# Matching an antibody to the mixed surface of a SpoVT-AbrB domain protein

A binder that covers nonpolar side chains also risks cutting nearby polar groups off from water. This site, on a SpoVT-AbrB domain-containing protein from Vulcanisaeta, posed that problem: leucine, isoleucine, methionine and proline lay among charged residues and exposed backbone. All structures and binding changes described here were computed, and none was measured.

The target sequence: MTFTEEIKVGRKGLPVNELPYTIKVYINNQVLVPANLVRSLGLDKVKYVSVIMEYNGYKIEVDNVKLLRTRHTASRQFTIPKEIREKYGIRPFDNVTIHMIIPRQAPPPLKN

The starting antibody Fv: VH: EVKLLESGPGLVAPSESLSITCTISGFSLTRSTISWIRQPPGKGLEWLGVITIFGKTYFNSLFKSRLSITRDNSKSQVFLEMDSLQTDDTAMYYCAKSKNVMAMDYWGQGTSVTVSS VL: EIVMTQSPKFMSTSIGDRVNITCKATQNIDTLVTWYQQKPGQSPQALIFLADSRYTGVPARFTGSGSGTDFTLTINNVKSEDLADYFCLQFTNYLFTFGSGTKLEIK

Co-folded model of the target and the binder:
């Protein structure tokens, strides 16, 4: 039994603009947040998020990750932390389902 | 169609406990955060607490010692329990959902609770 | 604890006017503010999220601005249906705080 639930965005070529969505992890362990979703969630100026995602039946909270820009597009991406990847066995090209993307305040600068 | 419906006792005697049920349709509790909010008559909104998709709860510090929020995903229900009610707990009580924690985008109609002898 | 100070408490305006409602946070909250409208006898409805993004179906005459500690909801070309209470909400760290509210009356 899989906990991955696929929301079909429509026919071939339609962009992802809703949560949840299922997507493959990039070779560099980053996950795309498509441009239409960035706009619909109002994330254009958000620098940090927490992400609630699902992988192989596990519901995983990825806390307070930087929302990285891409060149010349409105899409964003975030890196799945190494600790999380090692704990759950997440590898490039695996499917993950993104359930929530929660805007967070930027963390304060480190004092030391 | 997304709907939330609060169901509560209406009238509660002082020092008694309050139980309110939020019944959900048109979405899954496993993908939505549910908040509880109240509004005393003629006053503003007071956030009480939230239950997240993993079942973790956060509470307004003013109410934390008296509140419990639980859920039953199979029944599509979220429960608010509040202990030791006083007359100033008289309010309209709402449940609301958000896809992200940032906003409560769908609200129930509310249920009126009066605390009176 | 983050307190949201909302002003004015009351505003009386005419149809067609421009109205500004402000919220000030006791500390930096970036853009983590939502604005709500509550018409008489109704539940609140969301207008603006993340300080400046309109919810679907909200008329363009509603705009939001600000970051850090100072936030503004602007209603351009006020209409009779805009008679309502308006609230800001901050939502850092799953600990939400509403502003005290602004009652908007139409002359």

Numbering runs sequentially along each chain. Antibody residues are marked VH or VL, and unmarked residues belong to the target. A script chose the substitutions, making each variant from the current lead, initially the starting Fv.

## The strand surface around Ile52

With VL Asn93Lys and Tyr94His, the complex was predicted to be about as stable as before. VL Lys93, replacing a marginal contact, packed on Arg104 and formed a salt bridge with Asp63. VL His94 traded tyrosine's packing on Ile102 for a hydrogen bond to Glu61 as the pose shifted. The polar gains may only have offset the lost packing.

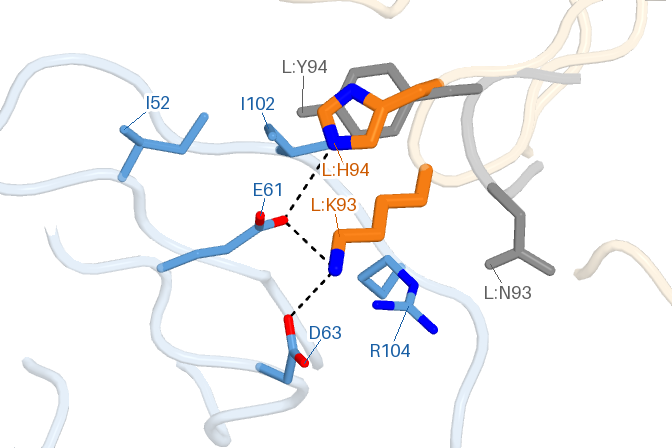
VL Asn93Lys and Tyr94His near Glu61, Asp63, Ile102 and Arg104, with old side chains gray (overlaid on the new pose), new ones orange and target residues blue. Here and below, any dashes link polar atoms that lie close in one sampled model; the text follows the consensus of the predictions, so the two can differ.

Computed ranking placed VH Phe54Ile with Asn100Ile level with the current lead. VH Ile54 kept the contacts with Ile52 and Lys59 and added Glu61. VH Ile100 packed on Leu41 but lost asparagine's hydrogen bond to the Ile101 backbone. A new salt bridge from VH Lys56 to Glu61 may have helped compensate.

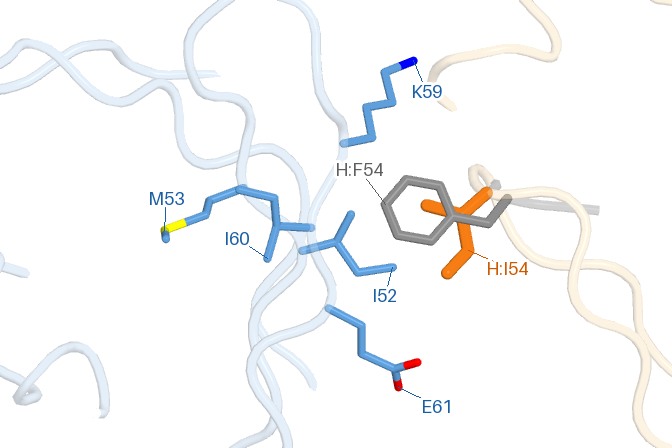
VH Phe54Ile beside Ile52, Lys59 and Glu61.

Engagement of the VH Ile53Leu and Met102Leu variant was predicted to hold steady. VH Leu53 added His99 to the existing contacts with Ile52 and Met100, while VH Leu102 moved from Leu41 and Pro103 to Ile102. Nonpolar packing seemed merely redistributed.

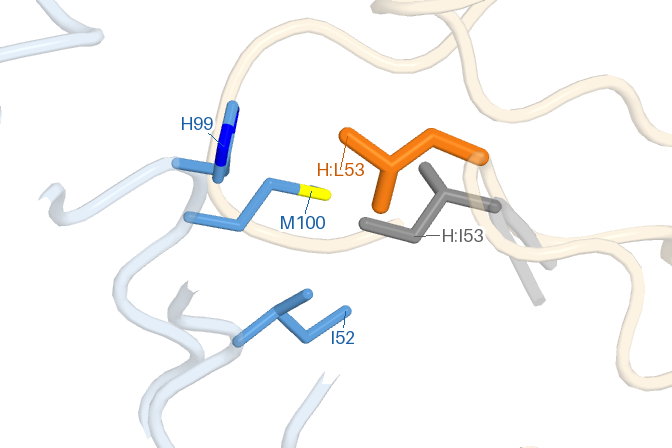
VH Ile53Leu beside Ile52, His99 and Met100.

## CDR-H3 and the light-chain loops

Given VH Lys99Phe and VL Ser53Asn, the modelled complex became more stable, and this variant became the current lead. The lysine had only grazed Met100; in a shifted pose, the phenylalanine packed on Ile7, Leu19 and Leu41, an aliphatic patch suited to an uncharged ring. VL Asn53 hydrogen-bonded to Arg11, whereas serine had just brushed Gly42. Either substitution could have contributed.

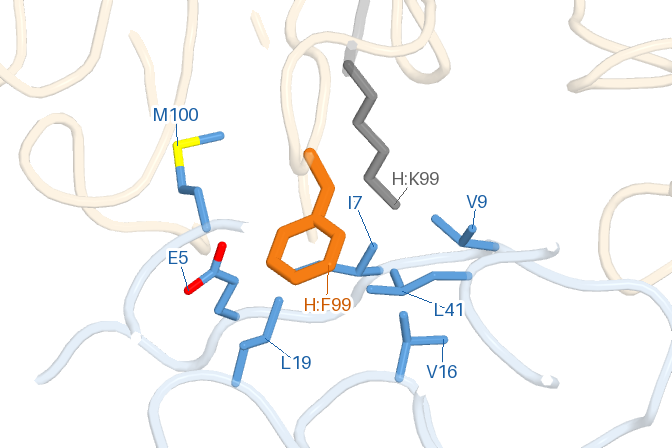
VH Lys99Phe among Ile7, Leu19, Leu41 and Met100.

The prediction put VH Phe27Tyr with VL Asp30Phe far below the current lead. VH Phe27 had made no steady contact, whereas VL Asp30 had packed on Gln105 and hydrogen-bonded to the Ala106 backbone, a bond that a phenyl ring cannot make. No reliable pose emerged, leaving the cause uncertain.

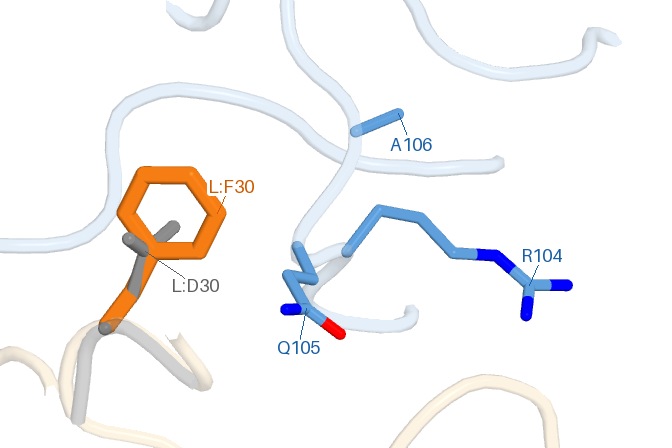
VL Asp30Phe near Arg104, Gln105 and Ala106.

The VH Gly26Ser and VL Leu32Asn variant was expected to engage more weakly. The VH change lost only a faint touch on Phe3. VL Leu32 had lain against Pro103, Arg104 and Gln105, but asparagine scarcely reached the first two, suggesting that this stretch needed a larger, nonpolar partner.

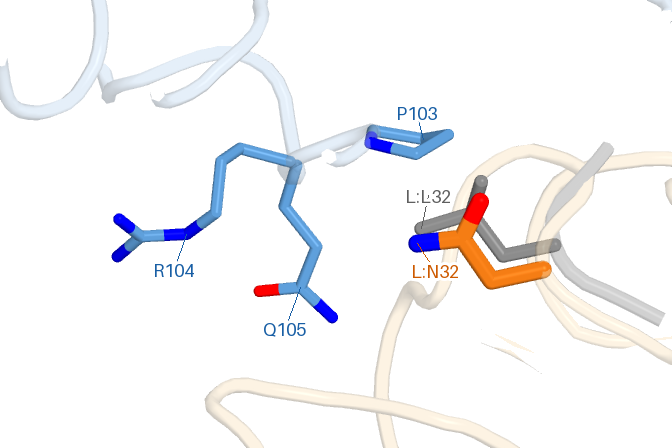
VL Leu32Asn beside Pro103, Arg104 and Gln105.

With VH Val101Gly and VL Tyr55Phe, predicted stability rose, and both were carried into the new lead. Valine's packing on Ile102 gave way to glancing contacts with Met100 and Ile102, while VL Phe55 just reached Gly13, where tyrosine had made no steady contact. The pose shifted, and these contacts did not explain the gain.

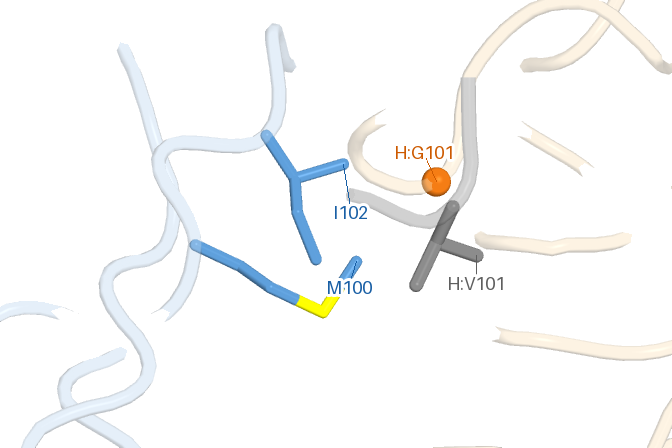
VH Val101Gly beside Met100 and Ile102.

VH Asn100Leu with VL Phe49Ser ranked far below the current lead in the calculation. VH Leu100 kept a contact with Leu41 but lost both the packing and the backbone hydrogen bond at Ile101. VL Ser49 gave up the ring's hold on Leu41 and Gly42, meeting Phe3 in a shifted pose. Either loss could have been costly.

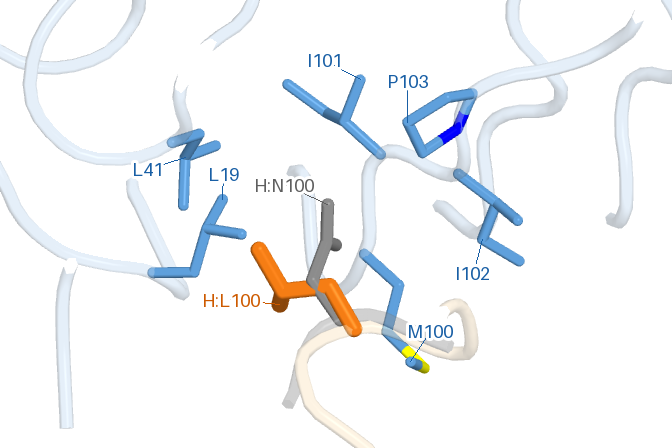
VH Asn100Leu near Leu41, Ile101 and Pro103.

## Side chains facing Met100 and Pro103

Modelled engagement changed little with VH Thr33Phe and VL Ile29Val. VH Phe33 packed on Ile52, Met100 and Ile102, where threonine had only skimmed Met100, and VL position 29 stayed marginal to Gln105. The extra packing brought no evident benefit.

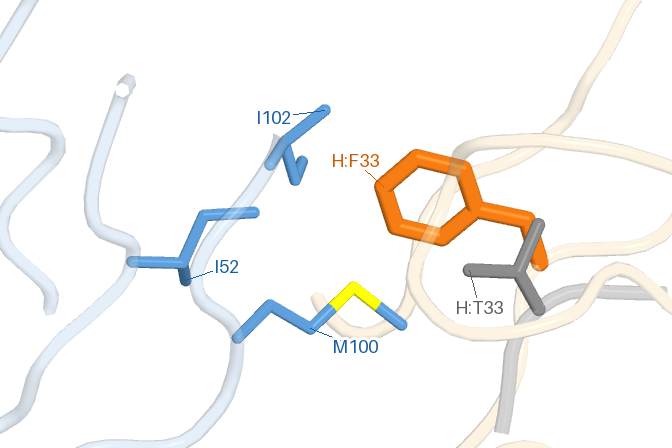
VH Thr33Phe against Ile52, Met100 and Ile102.

With VH Ile53Val and VL Phe55Trp, the complex was expected to remain about as stable. The shorter VH Val53 kept His99 but lost Ile52 and Met100, and VL Trp55 lost the faint Gly13 contact. As the pose shifted, VH Thr33 reached Met100 and VH Phe54 reached Met53 and His99, perhaps covering the deficit.

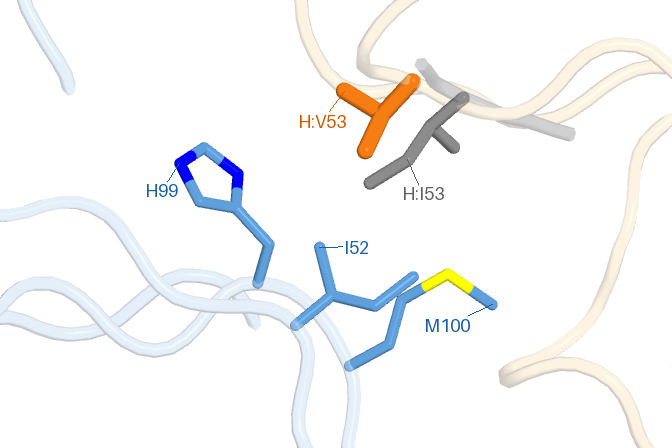
VH Ile53Val near Ile52, His99 and Met100.

Computation placed VH Asn100Tyr with Met102Ile far below the current lead. VH Ile102 retained the Pro103 contact, but VH Tyr100 packed on Leu19 and Leu41 without bonding to Ile101. The pose shifted and VH Phe99 lost Leu41, so the added ring may have disturbed its neighbor.

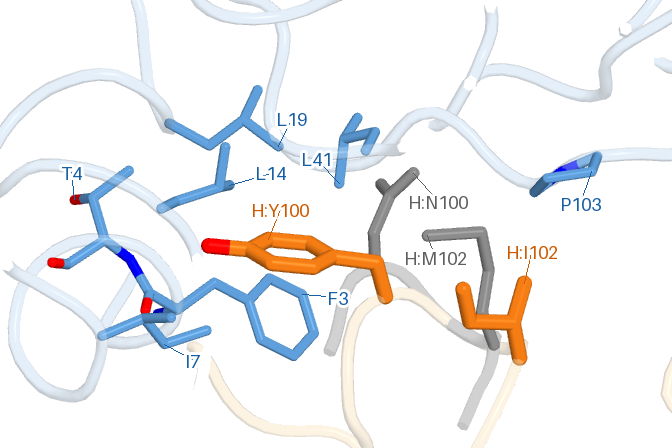
VH Asn100Tyr and Met102Ile near Leu19, Leu41 and Pro103.

The VL Asp30Gly and Leu32Phe variant's predicted engagement stayed steady. VL Gly30 lost the Ala106 hydrogen bond and most contact with Gln105, while VL Phe32 preserved leucine's packing from Pro103 to Gln105. That bond therefore seemed dispensable, at least in this pairing.

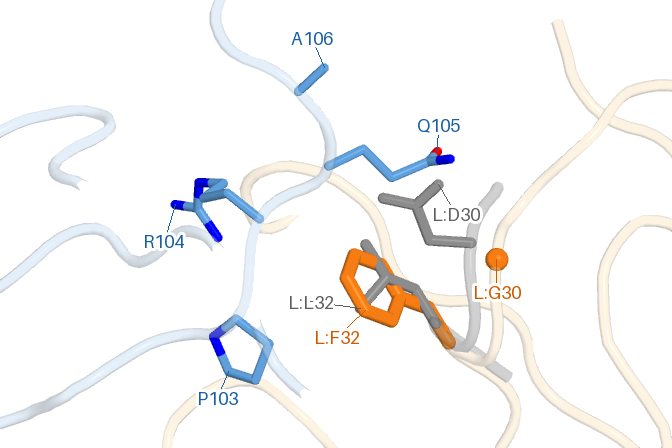
VL Asp30Gly and Leu32Phe along Pro103 to Ala106.

Given VL Ile29Val and Leu50Phe, the modelled complex became far less stable. VL Val29 again only brushed Gln105. VL Phe50 kept leucine's contacts with Gly42 and Pro103 but lost Val46, and in the shifted pose VL Phe49 lost Leu41. Since VL Ile29Val had been tolerated earlier, a poor fit of the ring was the likelier cause.

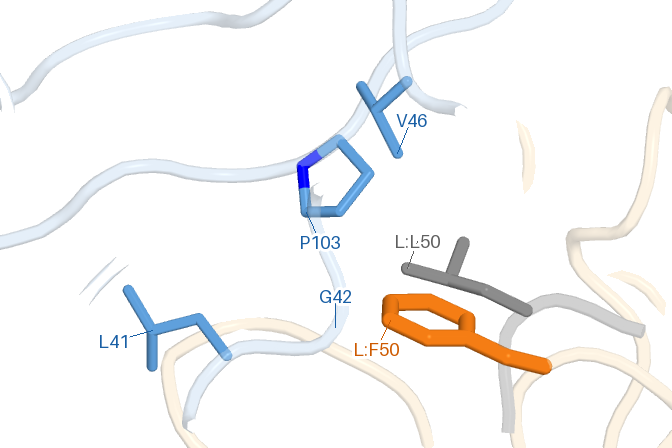
VL Leu50Phe near Leu41, Gly42, Val46 and Pro103.

## The Leu41 patch and the outer loops

The prediction ranked VH Phe99Val with Tyr106Val level with the current lead. VH Phe99, by then resting on Pro15, Val16 and Leu41, gave way to a valine on Leu14. VH Val106 skimmed Gly10, Lys12 and Gly13, where tyrosine had lacked steady contact. The shifted pose let VH Asp105 hydrogen-bond to the Leu14 backbone, possibly offsetting the lost ring.

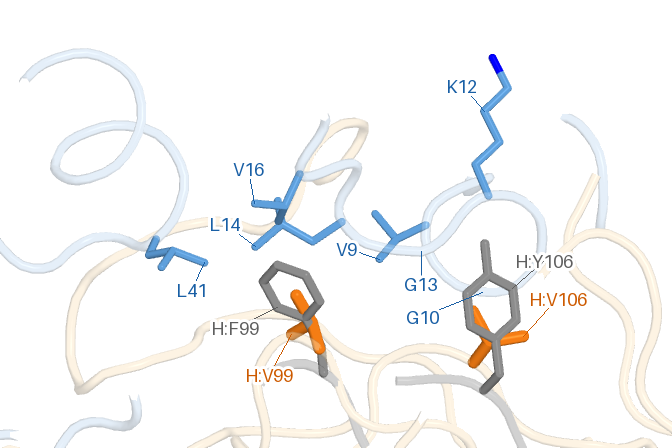
VH Phe99Val and Tyr106Val near Gly13, Leu14, Val16 and Leu41.

With VL Asp30Phe and Asn53Gly, engagement was predicted to fade sharply. VL Asn53 had by then only grazed Gly42, while VL Asp30 had still held Gln105 and Ala106. Again no reliable pose emerged. Because glycine had been tolerated at VL position 30, the ring's bulk was more suspect than the missing hydrogen bond.

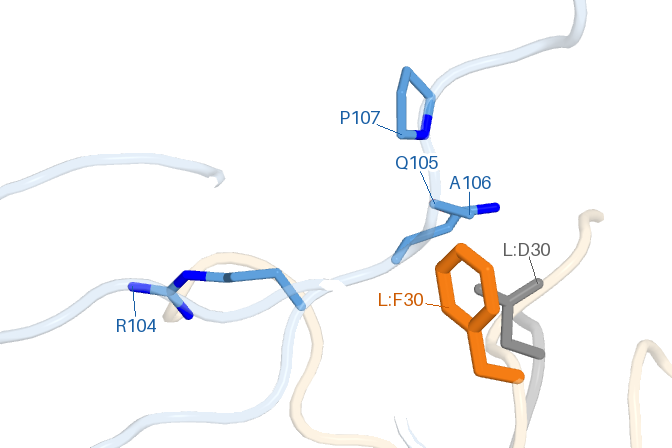
VL Asp30Phe, overlaid on the earlier design's pose, near Gln105, Ala106 and Pro107.

With VH Phe27Tyr and Gly101Val, computed stability was essentially unchanged. VH position 27 still made no steady contact, and valine restored packing on Ile102 in a shifted pose. Glycine thus appeared inessential, and the tolerance of VH Tyr27 further implicated VL Asp30Phe in their earlier pairing.

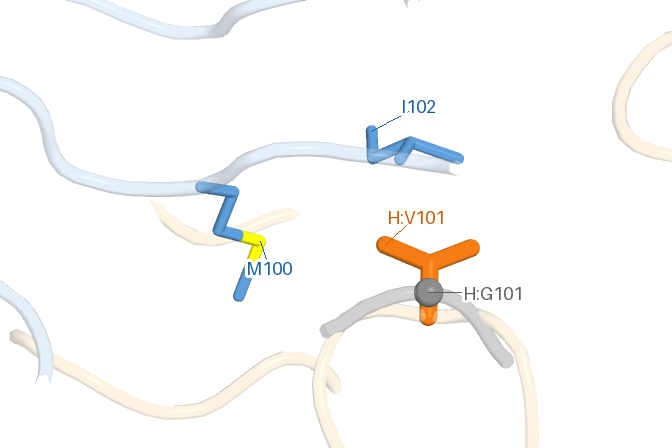
VH Gly101Val beside Met100 and Ile102.

The calculation put VH Asn100Val with VL Phe55Val below the current lead. VL position 55 exchanged a faint touch on Gly13 for one on Lys12. VH Val100 kept Leu41 but lost Ile101 and its hydrogen bond, and VH Phe99 slipped off Leu41 as the pose shifted. These losses at the center were the likelier explanation.

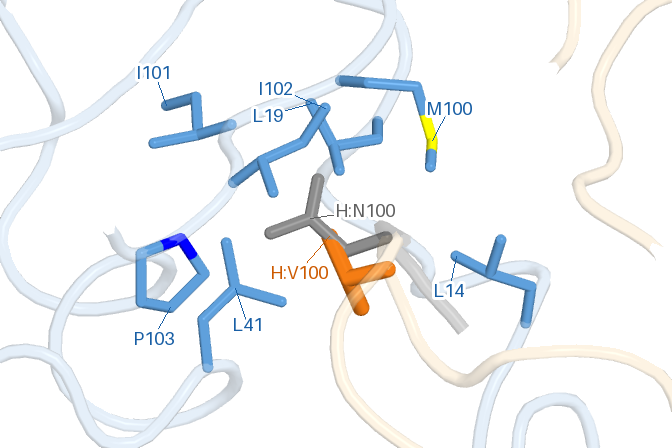
VH Asn100Val near Leu41, Ile101 and Pro103.

## What the site asked of a binder

The best design carried VH Lys99Phe and Val101Gly with VL Ser53Asn and Tyr55Phe. Its predicted binding ranked far above that of the starting Fv, with moderate confidence in the interface.

Its sequence: VH: EVKLLESGPGLVAPSESLSITCTISGFSLTRSTISWIRQPPGKGLEWLGVITIFGKTYFNSLFKSRLSITRDNSKSQVFLEMDSLQTDDTAMYYCAKSFNGMAMDYWGQGTSVTVSS VL: EIVMTQSPKFMSTSIGDRVNITCKATQNIDTLVTWYQQKPGQSPQALIFLADNRFTGVPARFTGSGSGTDFTLTINNVKSEDLADYFCLQFTNYLFTFGSGTKLEIK

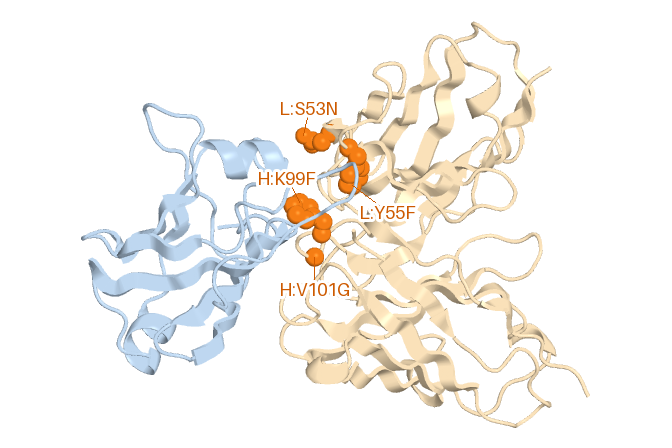
The final complex, with the target pale blue, the binder pale orange and side chains that differ from the start as orange spheres.

The predictions favored nonpolar coverage of Leu41 and Pro103: phenylalanine at VL 49, leucine at VL 50, leucine or phenylalanine at VL 32, and methionine or a similar residue at VH 102. VH 99 suited phenylalanine, although valine served in a rearranged pose. VH 53 and 54 covered the surface around Ile52 and accepted several hydrophobic side chains.

Within this packing, the predictions favored asparagine at VH 100, bonded to the Ile101 backbone. Isoleucine was tolerated in the starting Fv, but all three later variants that replaced the asparagine fared worse. VL 30 suited a compact residue, aspartate or glycine.

The models argued against phenylalanine at VL 30 or 50 and against small polar residues at VL 32 or 49. Because substitutions always came in pairs, each of these preferences remained an inference.